Antibody Fv variants against the SirP carrier domain

The target is the carrier domain of the nonribosomal peptide synthetase SirP from Leptosphaeria maculans. The site is mostly helical, with hydrophobic side chains lying among arginines and a loop alongside.

Target sequence: PIEGTTERIIQEIWKDLIPELGEVSALDNFLQIGGHSLLQARLTRQLGMALGNRIPLRIVIQNPVLRDLALAIDKHI

Starting antibody Fv: VH: QITLKESGPTLVKPTQTLTLTCTFSGFSPDVIYTVDSWIRQPPGKALEWLALIDFADLKYNNPSLKSRLTVTKDTSKNQVVLTMTNMDPVDTATYYCARLELETTEEYWGQGTLVTVSS VL: DIQMTQSPSSLSTSVGDRVTITCRASQGVSYWLAWYQQKPGKAPKLLIYEASSLQSGVASRFSGSGSGTDFTFTISSLQPEDVATYFCQQDDAFPLTFGQGTKLEIK

Here is the predicted structure of the unmutated complex.
Amino acid sequence: PIEGTTERIIQEIWKDLIPELGEVSALDNFLQIGGHSLLQARLTRQLGMALGNRIPLRIVIQNPVLRDLALAIDKHI
Amino acid sequence: QITLKESGPTLVKPTQTLTLTCTFSGFSPDVIYTVDSWIRQPPGKALEWLALIDFADLKYNNPSLKSRLTVTKDTSKNQVVLTMTNMDPVDTATYYCARLELETTEEYWGQGTLVTVSS
Amino acid sequence: DIQMTQSPSSLSTSVGDRVTITCRASQGVSYWLAWYQQKPGKAPKLLIYEASSLQSGVASRFSGSGSGTDFTFTISSLQPEDVATYFCQQDDAFPLTFGQGTKLEIK
């Protein structure tokens, strides 16, 4: 289940980047649901815009699971 | 100075296998998150994307050519290699390699190499 | 495959004129569209990415707009060094595909 603001922002961006994506769980892995490195770069830029803070690409690369990414982002900010 | 250099044969016969190597020079060791592509352009025609390989060895080939293409990377030599089987005169084109740095959105292209396929 | 169709296929105009080139995708690509410049005998050079973002080191007279299926590339005041062929490219879906190009010349 999706919890909190950061997870919801990630969920919305994932759905935008992968339009055929169905329901998204906080435990889903971006690379397993159709993601790849070009989309990870886009995810990084869109996260920066949505959150008002630059997010290093390595954080997105290192945390492909939605909940893990949200935690890493919140720690970084 | 950052450069990409395509190397390999400039003339091949139909049915032969083409092997092209892209050699990267001048990139900082800190540049890790890259996507390397092969693109071709027949004389006077549109660019056609062939294949890519990223920093994690993830590969995508153009489906119209996918059984003919193999892309590999040798990071110790700073090289990416394209192999294309069963060459045909319609494959005559200038072949480019290109690198995208995902962190900076910087994109670098080699000068290109013309490969002519003729009997 | 997503087909990218450019218009016009060629254009001849004067230094200082405003140049407009359009690109239409056969299906929506959001704003995952780039514009490239290619001079004779040279590799393409990226000018615009994500429909409207200017690449580093590219002159401000170049701009892009649009989303979905319809995109526009503009040179606000044509300079002699802008003589080239211009291509759009979508990077929304594999295979990545390019438009057929627009050859720009000076009268």

Binder residues are marked HC (heavy chain) or LC (light chain) and numbered sequentially along each chain; unmarked residues belong to the target. All structures and binding changes here are computational predictions, with no measurement to confirm them.

1. The first design carries LC Phe94→Ser in CDR-L3, and computed binding goes up relative to the start. The phenylalanine rests against the target's His36 and Leu38, whereas serine makes no lasting contact. HC Leu52, HC Leu58 and HC Tyr60 now meet Leu38, although some heavy-chain packing against His36 and Ser37 is lost. The new cover for Leu38 may outweigh the missing ring. This becomes the best design so far.

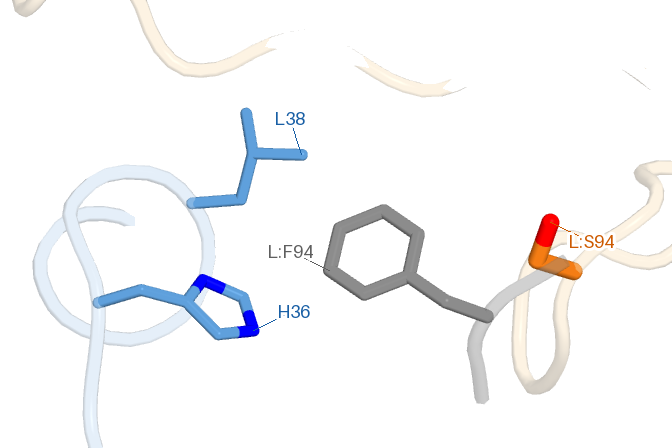
LC Phe94→Ser, with the old side chain in gray, the new one in orange, and target His36 and Leu38 in blue. Each close-up shows one of several predicted models, with close polar atoms joined by dashes; the description keeps to bonds found in a majority of the models.

2. HC Tyr60→His, LC Asp92→Gly and LC Ser94→Phe together leave computed binding about level with the best design so far. HC position 60, in CDR-H2, loses Leu38, the restored phenylalanine reaches His36, and LC position 92 still only grazes Arg42. Elsewhere, HC Val35 and HC Leu52 leave Leu38, LC Trp32 gains Leu17, and Ser37 changes packing partners. Gains and losses may cancel, and the set is not kept.

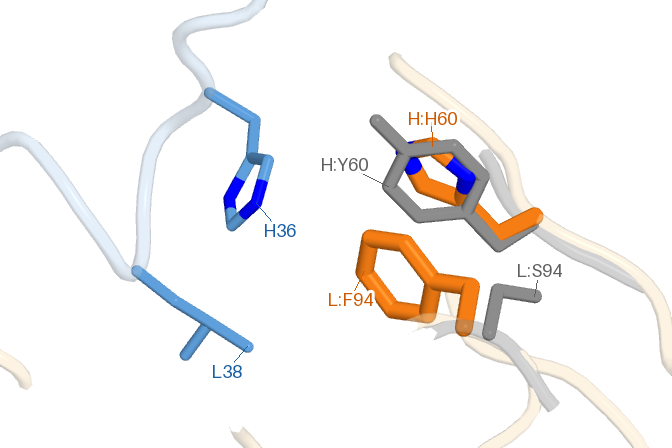
HC Tyr60→His and LC Ser94→Phe near target His36 and Leu38, with the old binder overlaid on the new pose.

3. With LC Asp92→Gly alone, computed binding goes down sharply. Aspartate and glycine both make only marginal contact with Arg42 from this CDR-L3 position, so the contacts do not explain the drop. Design 1 remains the best design so far.

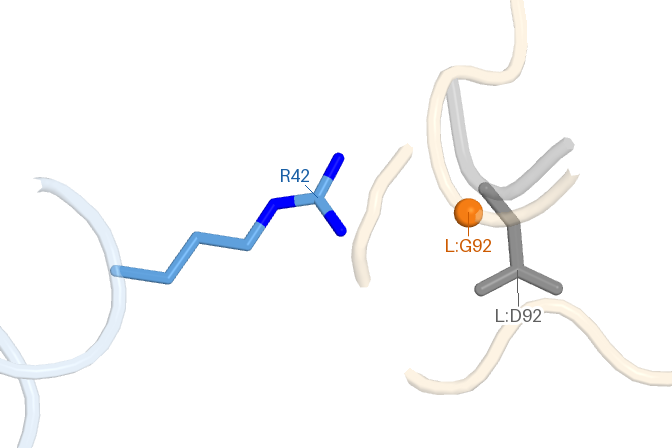
LC Asp92→Gly beside target Arg42.

4. This design combines HC Leu58→His, LC Tyr31→Lys and LC Ser94→Phe, and computed binding goes up. HC position 58, in CDR-H2, gives up His36 and Leu38, while LC Phe94 takes up both. LC position 31, in CDR-L1, has no stable contact before or after. HC Asp54 and HC Leu102 gain packing against Ser37, while other heavy-chain contacts with Leu38 and Leu57 are lost. No single substitution can be credited, and all three carry forward.

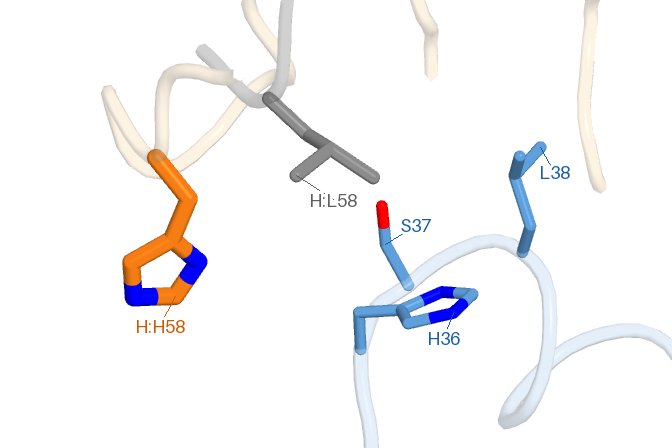
HC Leu58→His with target His36, Ser37 and Leu38.

5. HC Val35→Asp, in CDR-H1, sends computed binding down. A nonpolar contact with Leu38 gives way to a hydrogen bond with Ser37, but HC Asp54 loses its own bond to that serine and LC Phe94 loses Leu38. The carboxylate seems merely to replace an existing hydrogen bond while placing charge beside a hydrophobic side chain. Valine stays.

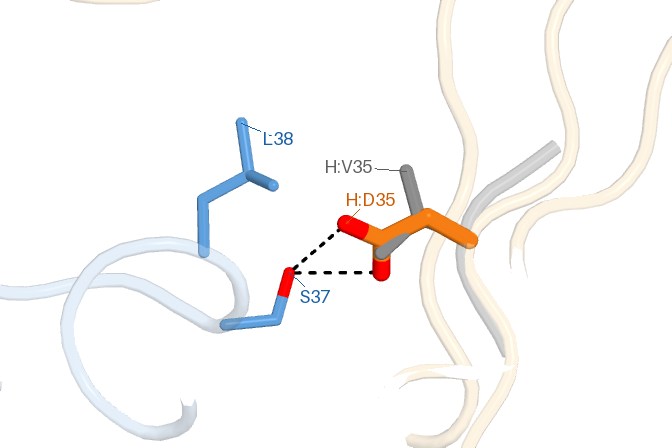
HC Val35→Asp near target Ser37 and Leu38.

6. LC Asp92→Gly is now made on design 4, and computed binding goes up. Contact with Arg42 is again marginal for both residues and offers no explanation. The contrast with design 3 suggests a dependence on the background, which differs at HC position 58 and LC positions 31 and 94. Glycine's flexibility might suit CDR-L3 in only some surroundings. This is the new best design so far.

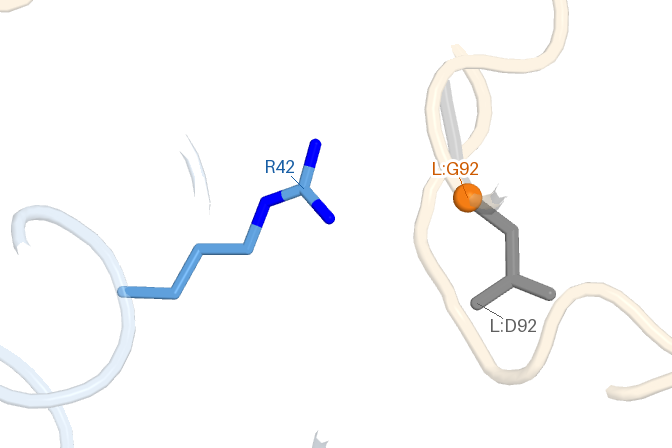
LC Asp92→Gly shown with target Arg42.

7. After LC Phe94→His, computed binding goes down. The imidazole still lies against His36 but loses Leu38, probably because a smaller, more polar ring is a poorer partner for leucine. Unlike with serine in design 1, no heavy-chain contacts appear in compensation. Phenylalanine is retained.

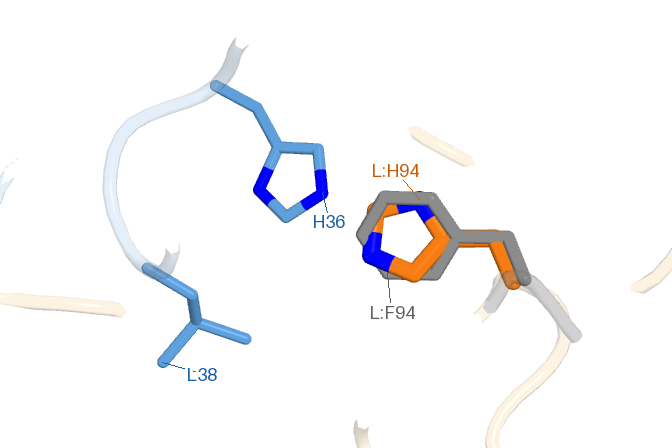
LC Phe94→His next to target His36 and Leu38.

8. HC His58→Met leaves computed binding essentially unchanged. Histidine only brushes the target's Leu31, and methionine finds no consistent partner, so the position appears to contribute little directly in this background. Histidine stays.

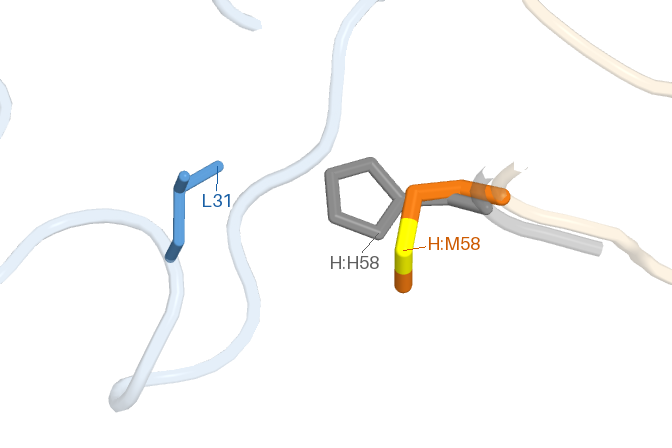
HC His58→Met with target Leu31.

9. With HC Asp54→His in CDR-H2, computed binding goes down steeply. Aspartate sits against Ser37 and hydrogen-bonds to it, a natural pairing of a short carboxylate with a serine. The histidine design cannot be placed reliably on the target, so its contacts are unknown, but the ring may be too bulky to preserve that geometry. It is set aside.

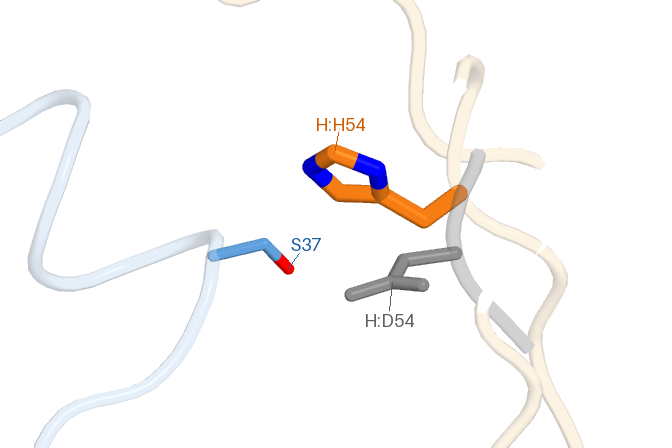
HC Asp54→His beside target Ser37.

10. HC Leu102→Tyr, in CDR-H3, takes computed binding far down. Leucine fits against Ser37, Leu38 and Ala41 on the helix surface. The tyrosine design gives no dependable model of the complex; plausibly, its long ring and polar tip cannot fit where the aliphatic side chain does. Leucine is kept.

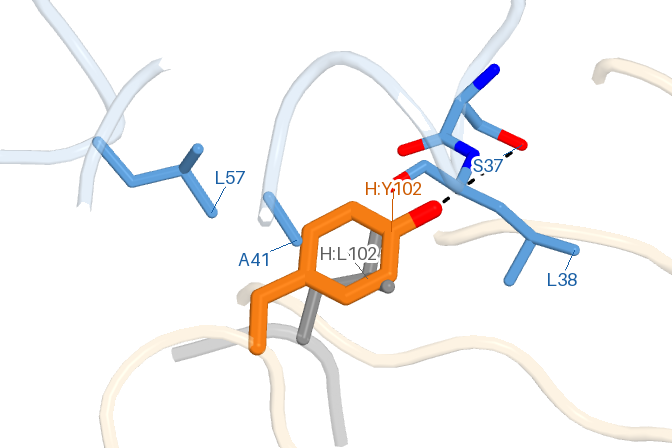
HC Leu102→Tyr among target Ser37, Leu38, Ala41 and Leu57.

11. For HC Thr105→Pro, also in CDR-H3, computed binding holds about steady. Either residue just skims Arg45. Nearby, the HC Leu102 backbone gains a hydrogen bond to Arg45, and HC Glu103 gains a salt bridge to Arg54 and a hydrogen bond to the Leu57 backbone. These bring no clear benefit, perhaps because polar groups must shed water to pair up. Design 6 remains the best design so far.

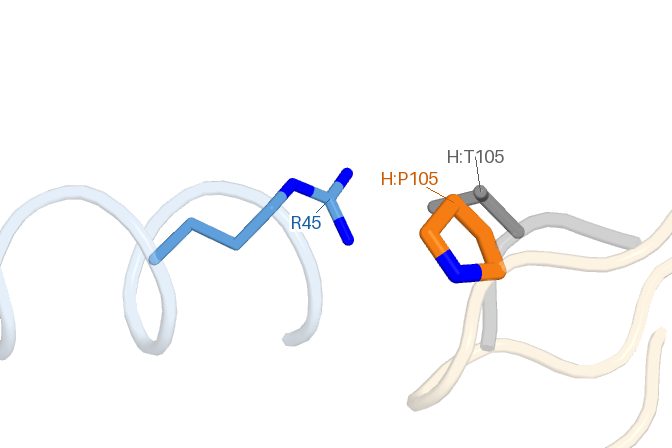
HC Thr105→Pro near target Arg45.

12. HC Tyr33→Arg, in CDR-H1, drives computed binding down by a wide margin. Tyrosine spans Leu57, Arg58 and Ile61, whereas arginine keeps the first two and misses Ile61. Poorer coverage of this hydrophobic patch is a likely cause, and positive charge beside Arg58 may add to the cost. Tyrosine stays.

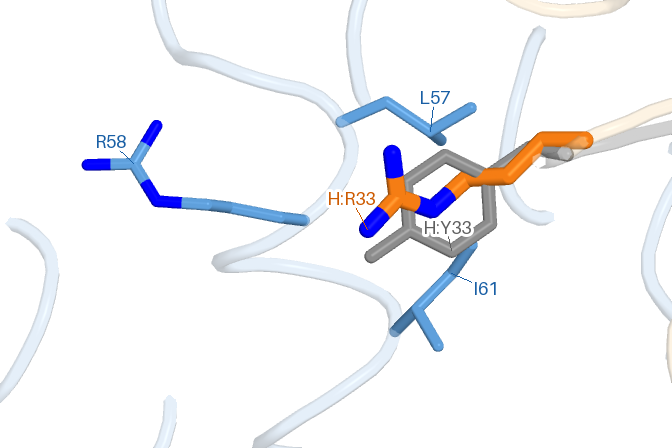
HC Tyr33→Arg with target Leu57, Arg58 and Ile61.

13. LC Ala93→Ser makes no appreciable difference to computed binding. Neither residue engages the target consistently from this CDR-L3 position, so the added hydroxyl presumably has little to gain or disturb. It is not carried forward.

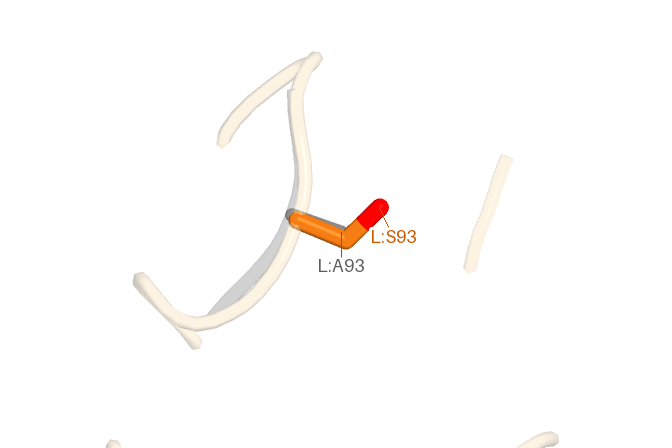
LC Ala93→Ser, with no target residue near enough to draw.

14. When HC Tyr33→Trp, HC Leu102→Glu and LC Asp91→Gln are combined, computed binding goes down markedly. Tryptophan, though aromatic, loses Ile61. Glutamate keeps Ala41 but leaves Ser37 and Leu38. In CDR-L3, glutamine preserves the backbone hydrogen bond to Arg42 but replaces the salt bridge with a hydrogen bond. Any of these could be costly, and their shares cannot be separated. None is kept.

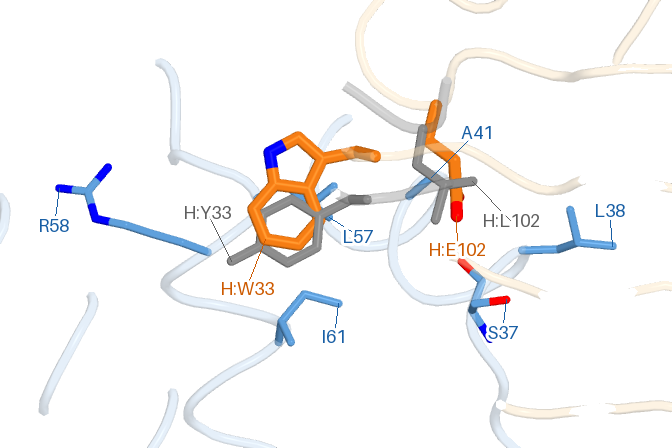
HC Leu102→Glu and HC Tyr33→Trp with target Ser37, Leu38, Ala41, Leu57, Arg58 and Ile61.

15. This design carries HC Tyr33→Val, HC Val35→Ala and LC Glu50→Thr, and computed binding goes a long way down. The new valine reaches only Leu57, alanine retains just a faint contact with Leu38, and threonine, in CDR-L2, loses the salt bridge to Arg45. The binder shifts, so that LC Phe94 leaves Leu38 and CDR-L1 forms hydrogen bonds with Glu20 and the backbones of Asp16 and Leu17. These apparently fail to repay what the shorter side chains collectively give up, and the design is dropped.

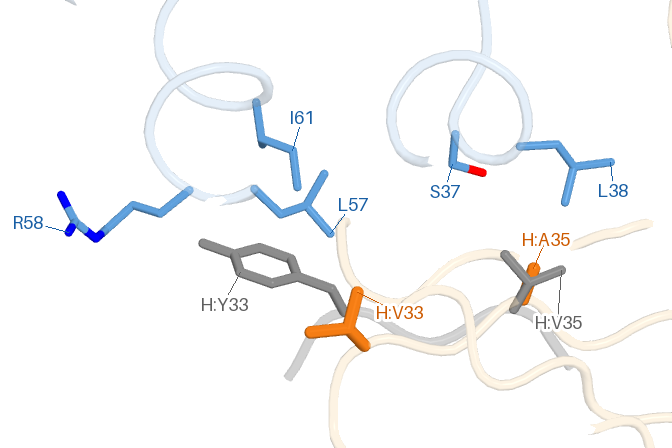
HC Tyr33→Val and HC Val35→Ala with target Ser37, Leu38, Leu57, Arg58 and Ile61.

16. With HC Tyr60→Arg, computed binding stays much the same. Tyrosine leans on His36 in the target loop, while arginine scarcely reaches it, which suggests that this contact matters little. Tyrosine is retained.

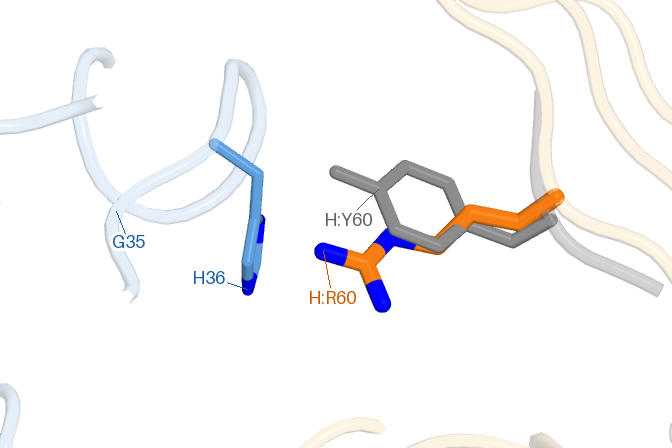
HC Tyr60→Arg near target Gly35 and His36.

Design 6 is the best overall, with computed binding far above that of the start. It carries HC Leu58→His, LC Tyr31→Lys and LC Asp92→Gly, and has the starting phenylalanine at LC position 94.

Final sequence: VH: QITLKESGPTLVKPTQTLTLTCTFSGFSPDVIYTVDSWIRQPPGKALEWLALIDFADHKYNNPSLKSRLTVTKDTSKNQVVLTMTNMDPVDTATYYCARLELETTEEYWGQGTLVTVSS VL: DIQMTQSPSSLSTSVGDRVTITCRASQGVSKWLAWYQQKPGKAPKLLIYEASSLQSGVASRFSGSGSGTDFTFTISSLQPEDVATYFCQQDGAFPLTFGQGTKLEIK

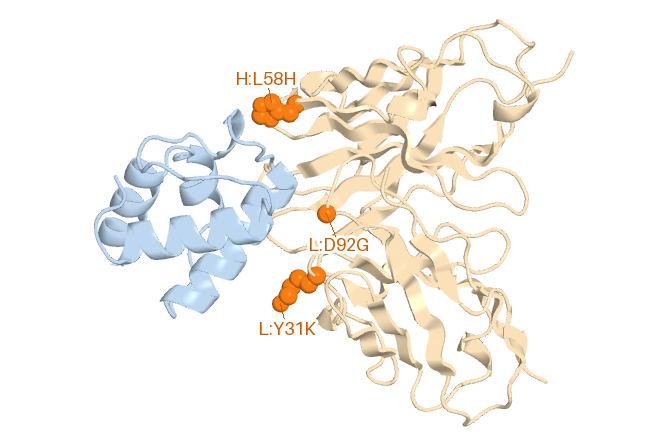
The whole final complex, with the target in pale blue, the binder in pale orange, and side chains that differ from the start as orange spheres.

The predictions favor a binder that matches this target's helical surface with side chains of particular size and shape. Single substitutions most strongly support HC Tyr33 across Leu57, Arg58 and Ile61, the aliphatic HC Leu102 against Ser37, Leu38 and Ala41, and the short hydrogen-bond acceptor HC Asp54 at Ser37. Leu38 appears to need nonpolar cover, which LC Phe94 helps supply in the best design. LC Glu50 and LC Asp91 give Arg45 and Arg42 acidic partners, though they are only altered in combinations, and LC Trp32, never varied, lies against Leu17 and Arg42.

The predictions disfavor a bulky ring at HC position 54 or 102, a carboxylate at HC position 35, histidine at LC position 94, and replacements at HC position 33 that lose Ile61. In the best design, HC positions 58, 60 and 105 and LC position 93 tolerate the substitutions tried, and extra polar contacts alone do not raise computed binding. Glycine at LC position 92 is favored in one background and strongly disfavored in another, so it needs reassessing whenever the rest of the binder changes.